Engineer: The target is thioredoxin, from the Terrabacteria group.

Target sequence: MMSNVKEFTDENFDIELKNTTDPVIVDFFAPWCGHCRTQGPIIDKLADELDGKAVVAKLNVDENREKAAEFFISGIPAILVFKNGKLVEQKAGVQQLEELKKLVSKHENN

Starting binder, a 75-residue minibinder: SHYEFLLKTLEYVMEKNRPEYEKHKGDVDRAFELVKQGRFKEGLDILARLVKENPDDKFLIQMYKIVANAVKAQQ

Predicted complex (target, then binder):
């Protein structure tokens, strides 16, 4: 089954940001995090709804500590939005679908 | 847990930046111990002083920002 949620890693993060001018939204998560398991299905739905309009991704902080440290992540889930390679939104905790859509739409045309 | 994630992130930053950490080991260890005890603001105060005294030290700035974000999350 294909997923519209891309997997970002310490190795591909910067390249993935450079490969698009669309907004990029990244769910920083870990398997041990209960609230992250709540966030995951919402991210899946967002990816389906925004296919072709934004890049929706996830990053496992247990396997990718460099990026978690780079963005000063102190708690998860954390939702980061990038545009033109720059961080433009950072939210802590579970974000509902409509809030995620707002975060992305703020940056769709810039 | 968020607490355990915070501690592992700080440990990663200290390991990645061994020379800078060793230069400030006494104060950084004290700040880290306060964070381990849940005394995030007290740990942050030490890191804030270190950053003020060493404004170009990227290691200290990274440590400070991570703990500052943790303090913000408590509020």
């Amino acid at each position: 089954m294909m997923s519209n949620v891309k997997e970002f890693t310490d190795e591909n993060f910067d390249i993935e940001l450079k490969n698009t001018t669309d907004p990029v939204i990244v769910d920083f998560f870990a398997p041990w995090c209960g609230h992250c398991r709540t966030q995951g299905p919402i991210i899946d739905k967002l990816a389906d709804e925004l296919d072709g309009k934004a890049v929706v991704a996830k990053l496992n902080v247990d396997e990718n500590r460099e990026k978690a440290a780079e963005f000063f992540i102190s708690g998860i889930p954390a939702i980061l939005v990038f545009k033109n390679g720059k961080l433009v939104e950072q939210k802590a905790g579970v974000q509902q679908l409509e809030e995620l859509k707002k975060l992305v739409s703020k940056h769709e045309n810039n | 847990s968020h607490y355990e994630f915070l501690l592992k992130t700080l440990e990663y930053v200290m390991e990645k930046n061994r020379p800078e950490y060793e230069k400030h080991k006494g104060d950084v260890d004290r700040a880290f111990e306060l964070v381990k005890q849940g005394r995030f603001k007290e740990g942050l105060d030490i890191l804030a002083r270190l950053v003020k005294e060493n404004p170009d030290d990227k290691f200290l700035i990274q440590m400070y920002k991570i703990v500052a974000n943790a303090v913000k999350a408590q509020q």

Analyst: Everything we say here about structure or binding comes out of a predictive model; none of it has been measured.

Engineer: Start with D57S. In what direction, if any, would it move binding to the target?

Analyst: No direction; predicted binding stays about where it is, so the starting design remains the current lead. D57 sits in a binder loop with no steady contact to the target, and S57 has none either. Losing a negative charge there probably matters little because nothing on the target is close enough to feel it.

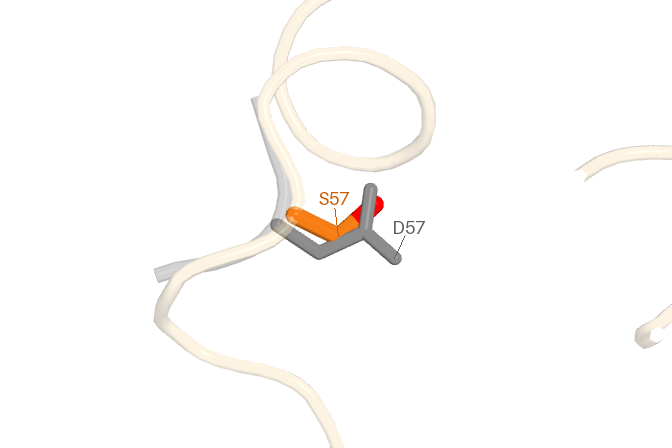
D57S in close-up, with the old side chain gray, the new one orange and no target residue close enough to be drawn. Throughout, dashed lines are the polar contacts of just the one model drawn; the text follows the consensus of the predictions, so the two can differ.

Engineer: Next, a variant with two substitutions, V13M and Q62L. Would it hurt the binder's grip on the target?

Analyst: Yes, it would weaken predicted binding by a large margin, and the lead stays as it was. In the lead, V13 on helix 1 makes only slight contact with the target's A69. Q62 on helix 4 does more: its side chain hydrogen-bonds to the backbone of A69 and rests against A69 and F72. The model finds no reliable placement for the variant, so there are no new contacts to read. Leucine cannot make Q62's hydrogen bond, which may be part of the loss, but the two substitutions are not separated.

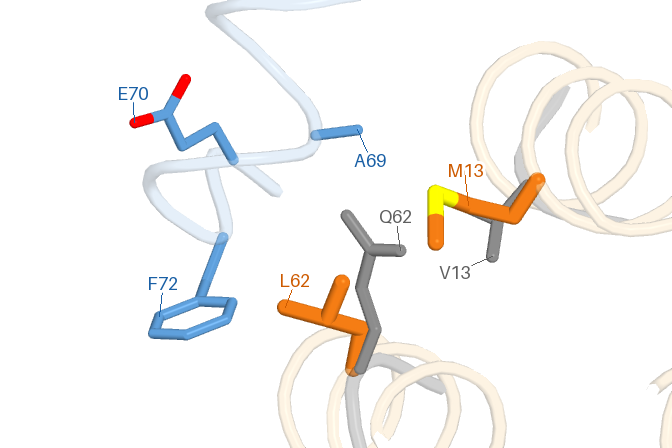
Q62L and V13M in close-up, with the target's A69, E70 and F72.

Engineer: Now F5W with I66T. Would you expect the pair to loosen this binder's hold on the target?

Analyst: Yes, it loosens greatly in the prediction, and the lead is unchanged. F5, on helix 1, lies in a largely nonpolar patch of the target, touching W32, V61, I73, S74, G75 and I76. I66, on helix 4, rests against the target's F72. Again the variant has no dependable pose. Tryptophan is bulkier than phenylalanine, and threonine is smaller and more polar than isoleucine; either change could be responsible.

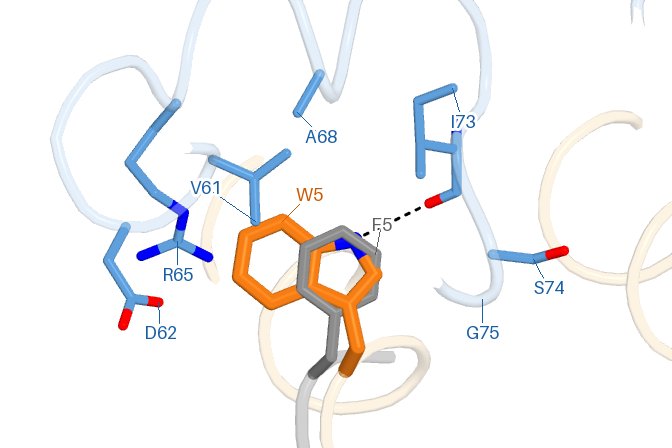
F5W in close-up, with the target's V61, D62, R65, A68, I73, S74 and G75.

Engineer: Take Y12R together with Q62E. Which way, if any, would that move binding?

Analyst: Downward, by a plain step in the prediction, so the lead stands. Y12, on helix 1, lies across the target's R65, E66 and A69, while Q62 holds the backbone of A69 and touches F72. Neither replacement can be placed with confidence. Arginine has no aromatic ring to cover what Y12 covers, which is a likely cost, though Q62E may contribute too.

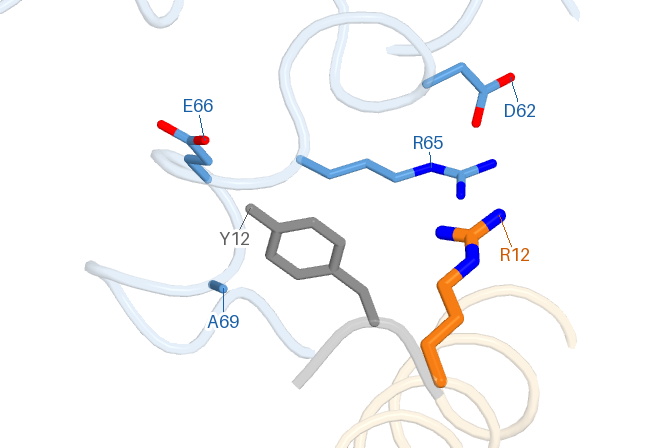
Y12R in close-up, with the target's D62, R65, E66 and A69.

Engineer: What about K8D plus Y12Q? Would that variant hurt the grip?

Analyst: Yes, predicted binding weakens greatly, and the lead is kept. K8, on helix 1, rests against the target's R65 even though both are positively charged. On charge alone, an aspartate there looks attractive. But the variant also gives up Y12's ring for a smaller polar side chain, and the model no longer settles on an interface. Losing that ring may outweigh any gain in charge, but this pair cannot show it.

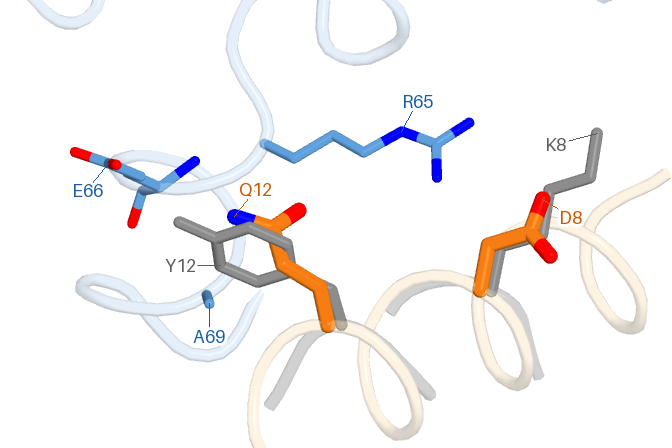
Y12Q and K8D in close-up, with the target's R65, E66 and A69.

Engineer: And H2M with A70I? Would you expect them to loosen the hold?

Analyst: Yes, it loosens plainly in the prediction, and the lead does not change. H2 is in the loop ahead of helix 1, where it touches the target's G75 and I76 and its side chain hydrogen-bonds to the backbone of I76. M2 keeps both contacts and adds W32, but the hydrogen bond is gone. On helix 4, residue 70 makes slight contact with S74 before and after. Nearby, F5 loses its contacts with S74 and G75, while L6 gains one with S74. The lost hydrogen bond may explain some of the drop, but the contacts do not settle it.

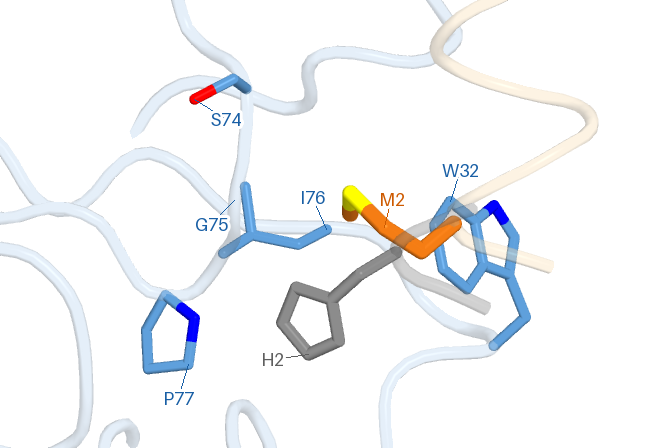
H2M in close-up, with the target's W32, S74, G75, I76 and P77.

Engineer: Try F5Y with V35A. In what direction, if any, would binding move?

Analyst: Upward, plainly, in the prediction, so this variant becomes the current lead. Y5 still touches the target's W32, V61, I73 and I76, and it adds A68. Its side chain also hydrogen-bonds to R65 and to the backbone of V61. K8's backbone now hydrogen-bonds to R65 as well, while H2 gives up its hydrogen bond to I76. V35, on helix 2, has no steady target contact, and neither does A35. The likeliest reason for the gain is that tyrosine keeps the aromatic ring and adds a polar group, though no variant tests F5Y alone.

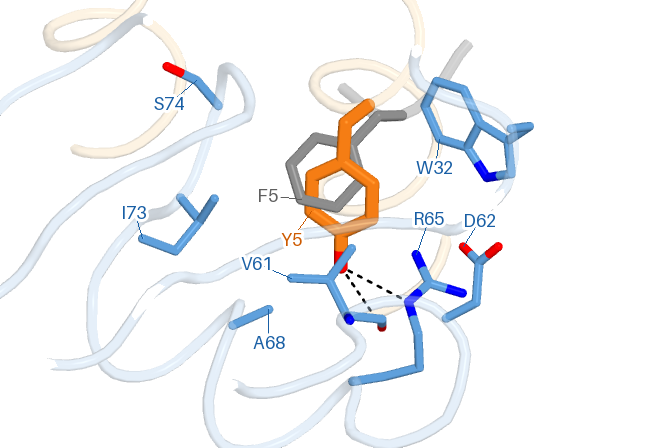
F5Y in close-up, with the target's W32, V61, D62, R65, A68, I73 and S74.

Engineer: With Y5 now in the lead, would Y5R hurt the binder's grip?

Analyst: Yes, it would plainly weaken predicted binding, and Y5 stays. This is a single substitution, so the effect belongs to position 5. R5 forms a salt bridge with the target's D62 and touches V61, I73, S74 and G75. In exchange it loses contact with W32, A68 and I76, along with both of Y5's side-chain hydrogen bonds. One salt bridge probably does not repay the loss of an aromatic ring in a largely nonpolar patch.

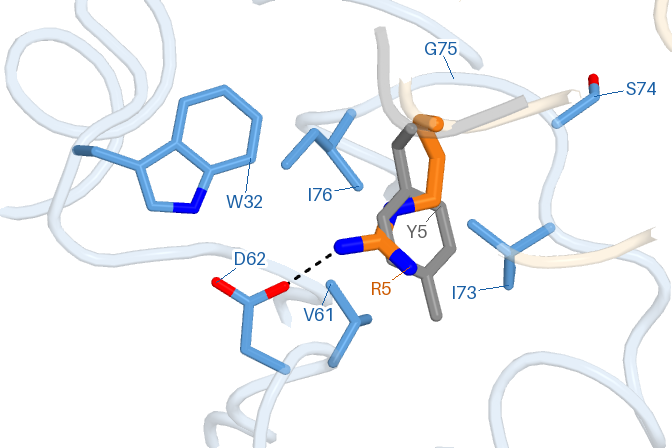
Y5R in close-up, with the target's W32, V61, D62, I73, S74, G75 and I76.

Engineer: H2T comes with Y12Q. Would you expect that variant to loosen the hold?

Analyst: Yes, by a large margin in the prediction, so the lead holds. H2 now makes only slight contact with the target's S74, G75 and I76, so it has less to lose than before. Y12 still covers R65, E66 and A69. The variant has no trustworthy pose. This is the second pair containing Y12Q to fall far behind, which points to position 12 without proving it.

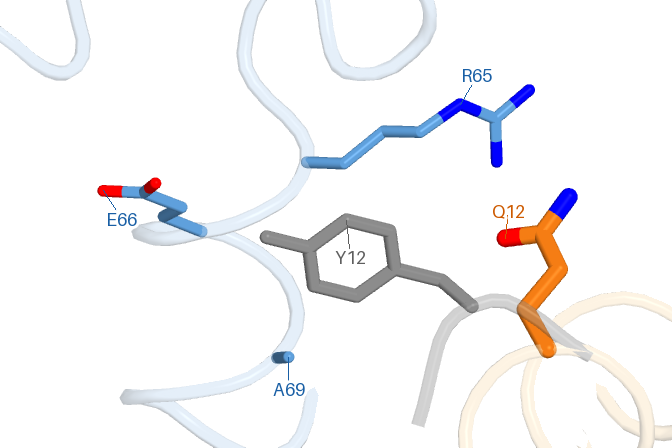
Y12Q in close-up, with the target's R65, E66 and A69.

Engineer: Then T9Y, on its own. Which way does binding go, if it moves at all?

Analyst: Downward, and far, in the prediction; T9 remains in the lead. T9 faces the target from helix 1, touching A69 and hydrogen-bonding through its side chain to the backbone of I73. With tyrosine there, the predicted interface is no longer reliable. The much larger side chain is probably too big for a spot that threonine already fills.

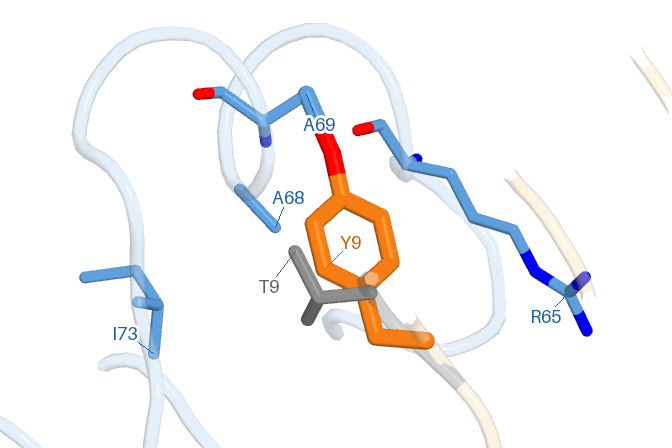
T9Y in close-up, with the target's R65, A68, A69 and I73.

Engineer: Over on helix 4, would K65P and N69S together hurt the grip?

Analyst: Yes, predicted binding drops a long way, and the lead is unchanged. K65 rests against the target's F72, and N69's side chain hydrogen-bonds to that residue's backbone. Neither replacement can be placed with confidence. Proline tends to disrupt helices, so K65P may disturb the whole segment that carries these contacts. How much N69S adds is unknown.

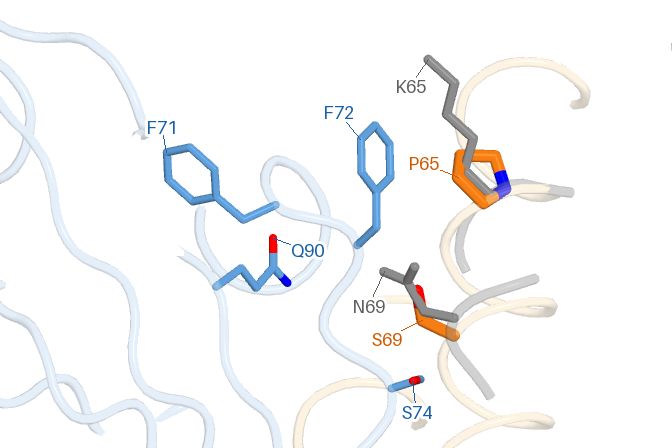
N69S and K65P in close-up, laid onto the earlier design's pose, with the target's F71, F72, S74 and Q90.

Engineer: Back to position 12, this time with Y12V alone. Would it loosen the hold?

Analyst: Yes, it loosens greatly in the prediction, and Y12 stays. Here nothing else changes, so the loss belongs to this position. Valine is nonpolar but small and has no ring, so it probably cannot span R65, E66 and A69 as tyrosine does. No dependable pose remains to show what it touches.

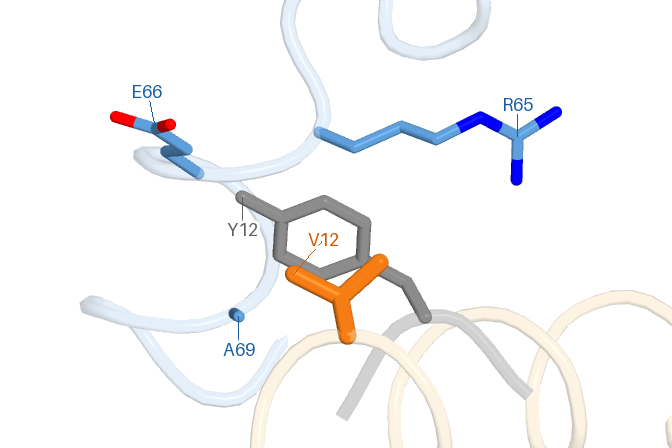
Y12V in close-up, with the target's R65, E66 and A69.

Engineer: Histidine does have a ring. In what direction, if any, would Y12H move binding?

Analyst: Downward, plainly but less severely than Y12V in the prediction, so the lead stands. H12 keeps its contact with the target's R65 and hydrogen-bonds to E66, but it no longer reaches A69. The binder's K16 gains a salt bridge with E66, while K8's backbone loses its hydrogen bond to R65. Histidine's smaller ring probably covers less of the surface than tyrosine's.

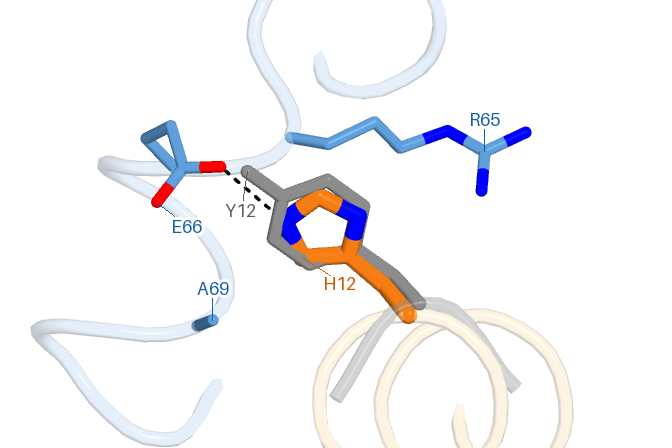
Y12H in close-up, with the target's R65, E66 and A69.

Engineer: And Y12L, which is larger than valine and still greasy? Would that hurt the grip?

Analyst: Yes, predicted binding weakens greatly, and Y12 stays again. The model finds no reliable placement for this variant either. Leucine's extra bulk does not rescue the position, which suggests that nonpolar character alone is not enough without the aromatic ring.

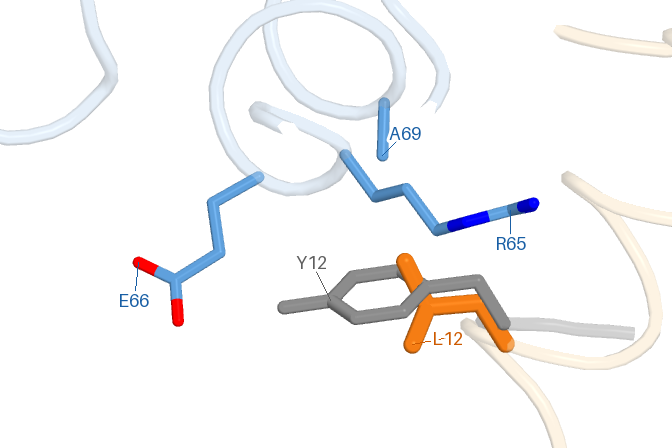
Y12L in close-up, with the target's R65, E66 and A69.

Engineer: Return to position 9 with T9N. Would you expect it to loosen the hold?

Analyst: No, it tightens it plainly in the prediction, and T9N joins the current lead. N9 keeps the contact with the target's A69, and its side chain hydrogen-bonds to the backbones of both A68 and I73, where T9 reached only I73. H2 also gains a backbone-to-backbone hydrogen bond with I76, while Y12 loses its contact with E66. A compact side chain with more hydrogen-bonding capacity probably suits the exposed backbone here.

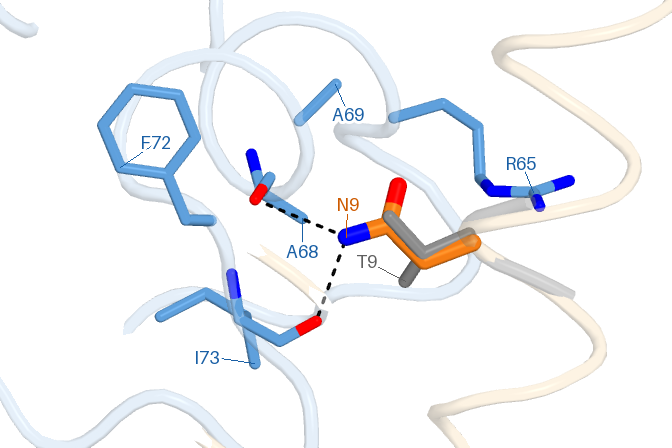
T9N in close-up, with the target's R65, A68, A69, F72 and I73.

Engineer: On that lead, try E4D with P19E. Which way, if any, does binding move?

Analyst: Upward, plainly, in the prediction, so both substitutions are carried forward. E4, on helix 1, rests against the target's W32. D4 leaves W32; its side chain hydrogen-bonds to the backbone of I76, and its own backbone pairs with that of S74. Y5's backbone also bonds to S74, and Y12 regains E66, though H2 loses its backbone bond to I76. Position 19, on helix 2, has no steady target contact either way. The new hydrogen bonds may account for the gain, but the pair is not separated.

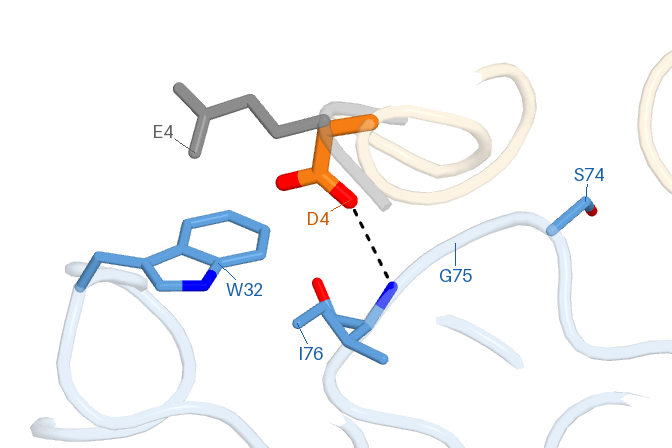
E4D in close-up, with the target's W32, S74, G75 and I76.

Engineer: Now F32L with A73E. Would this variant hurt the grip?

Analyst: No, predicted binding should hold about steady, so the lead is kept. F32, on helix 2, has no steady target contact, and L32 has none. A73, on helix 4, has none either, but E73 hydrogen-bonds to the target's S74 and to the backbone of G75, and touches A92. Meanwhile D4 loses its hydrogen bonds to S74 and I76. The new contacts may simply be offset by those losses.

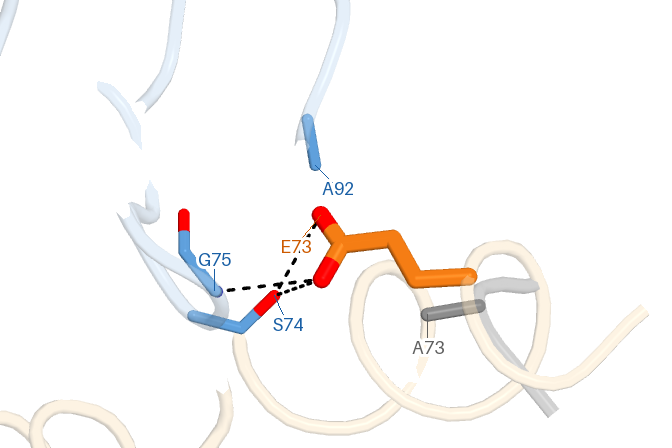
A73E in close-up, with the target's S74, G75 and A92.

Engineer: And D4E with A73E? Would you expect that to loosen the hold?

Analyst: No, the predicted hold is about unchanged, and the lead stays. E4 returns to W32 and gives up D4's hydrogen bonds to S74 and I76, while E73 makes the same contacts as before. Y5 loses its backbone bond to S74, and Q62 its contact with A69. E73 may be compensating for the loss of D4, or the choice of acid may matter little; this pair cannot say which.

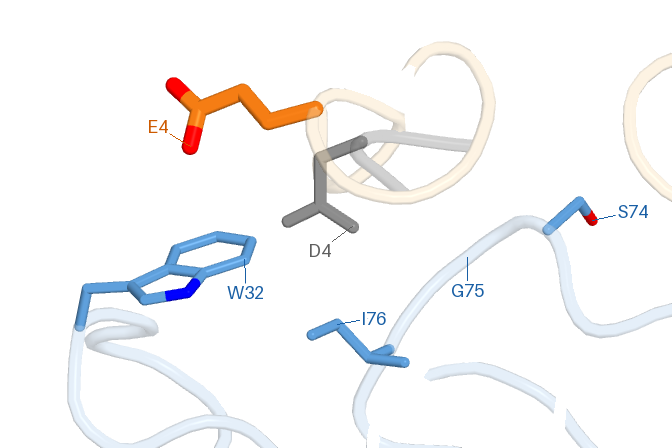
D4E in close-up, with the target's W32, S74, G75 and I76.

Engineer: So which design is best overall, and what does it carry?

Analyst: The best is the variant that added E4D and P19E to F5Y, V35A and T9N. It is predicted to bind far better than the starting design, though whether it binds in reality is unknown.

Final binder sequence: SHYDYLLKNLEYVMEKNREEYEKHKGDVDRAFELAKQGRFKEGLDILARLVKENPDDKFLIQMYKIVANAVKAQQ

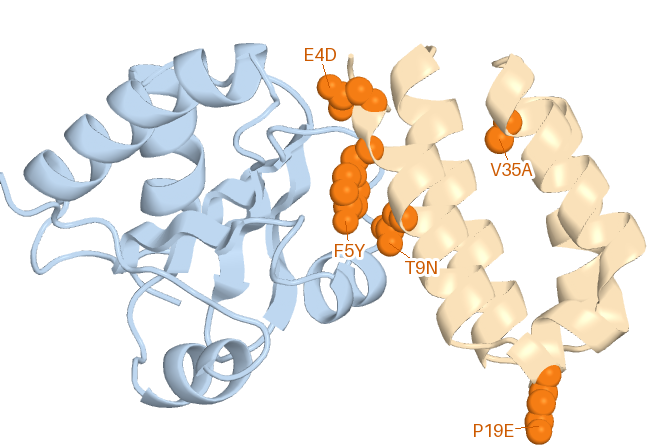
The whole final complex, with the target pale blue, the binder pale orange and the side chains that differ from the start shown as orange spheres.

Engineer: What does this target want from a binder, then?

Analyst: The predictions favor a helix 1 that places different chemistry at each contact. Position 12 needs tyrosine over the target's R65, E66 and A69: valine, leucine and histidine all lose ground on their own, and the pairs carrying arginine or glutamine do too. Position 5 wants an aromatic ring that can also hydrogen-bond, set among W32, V61, A68, I73 and I76. Arginine alone is worse there, and tryptophan fails in a pair. Position 9 wants a compact polar side chain that can reach the backbones of A68 and I73; asparagine beats threonine, and tyrosine is far worse.

The evidence is softer elsewhere. An acid at position 4 is compatible with good predicted binding, but aspartate's advantage over glutamate is unproven. At position 2, both replacements of histidine come in losing pairs, so its own value is unclear. On helix 4, the predictions favor keeping Q62 for A69, and K65, I66 and N69 around F72, although every test of those four is also a pair. Avoid proline in that helix, and do not count on extra contacts alone: E73 adds several without any predicted gain.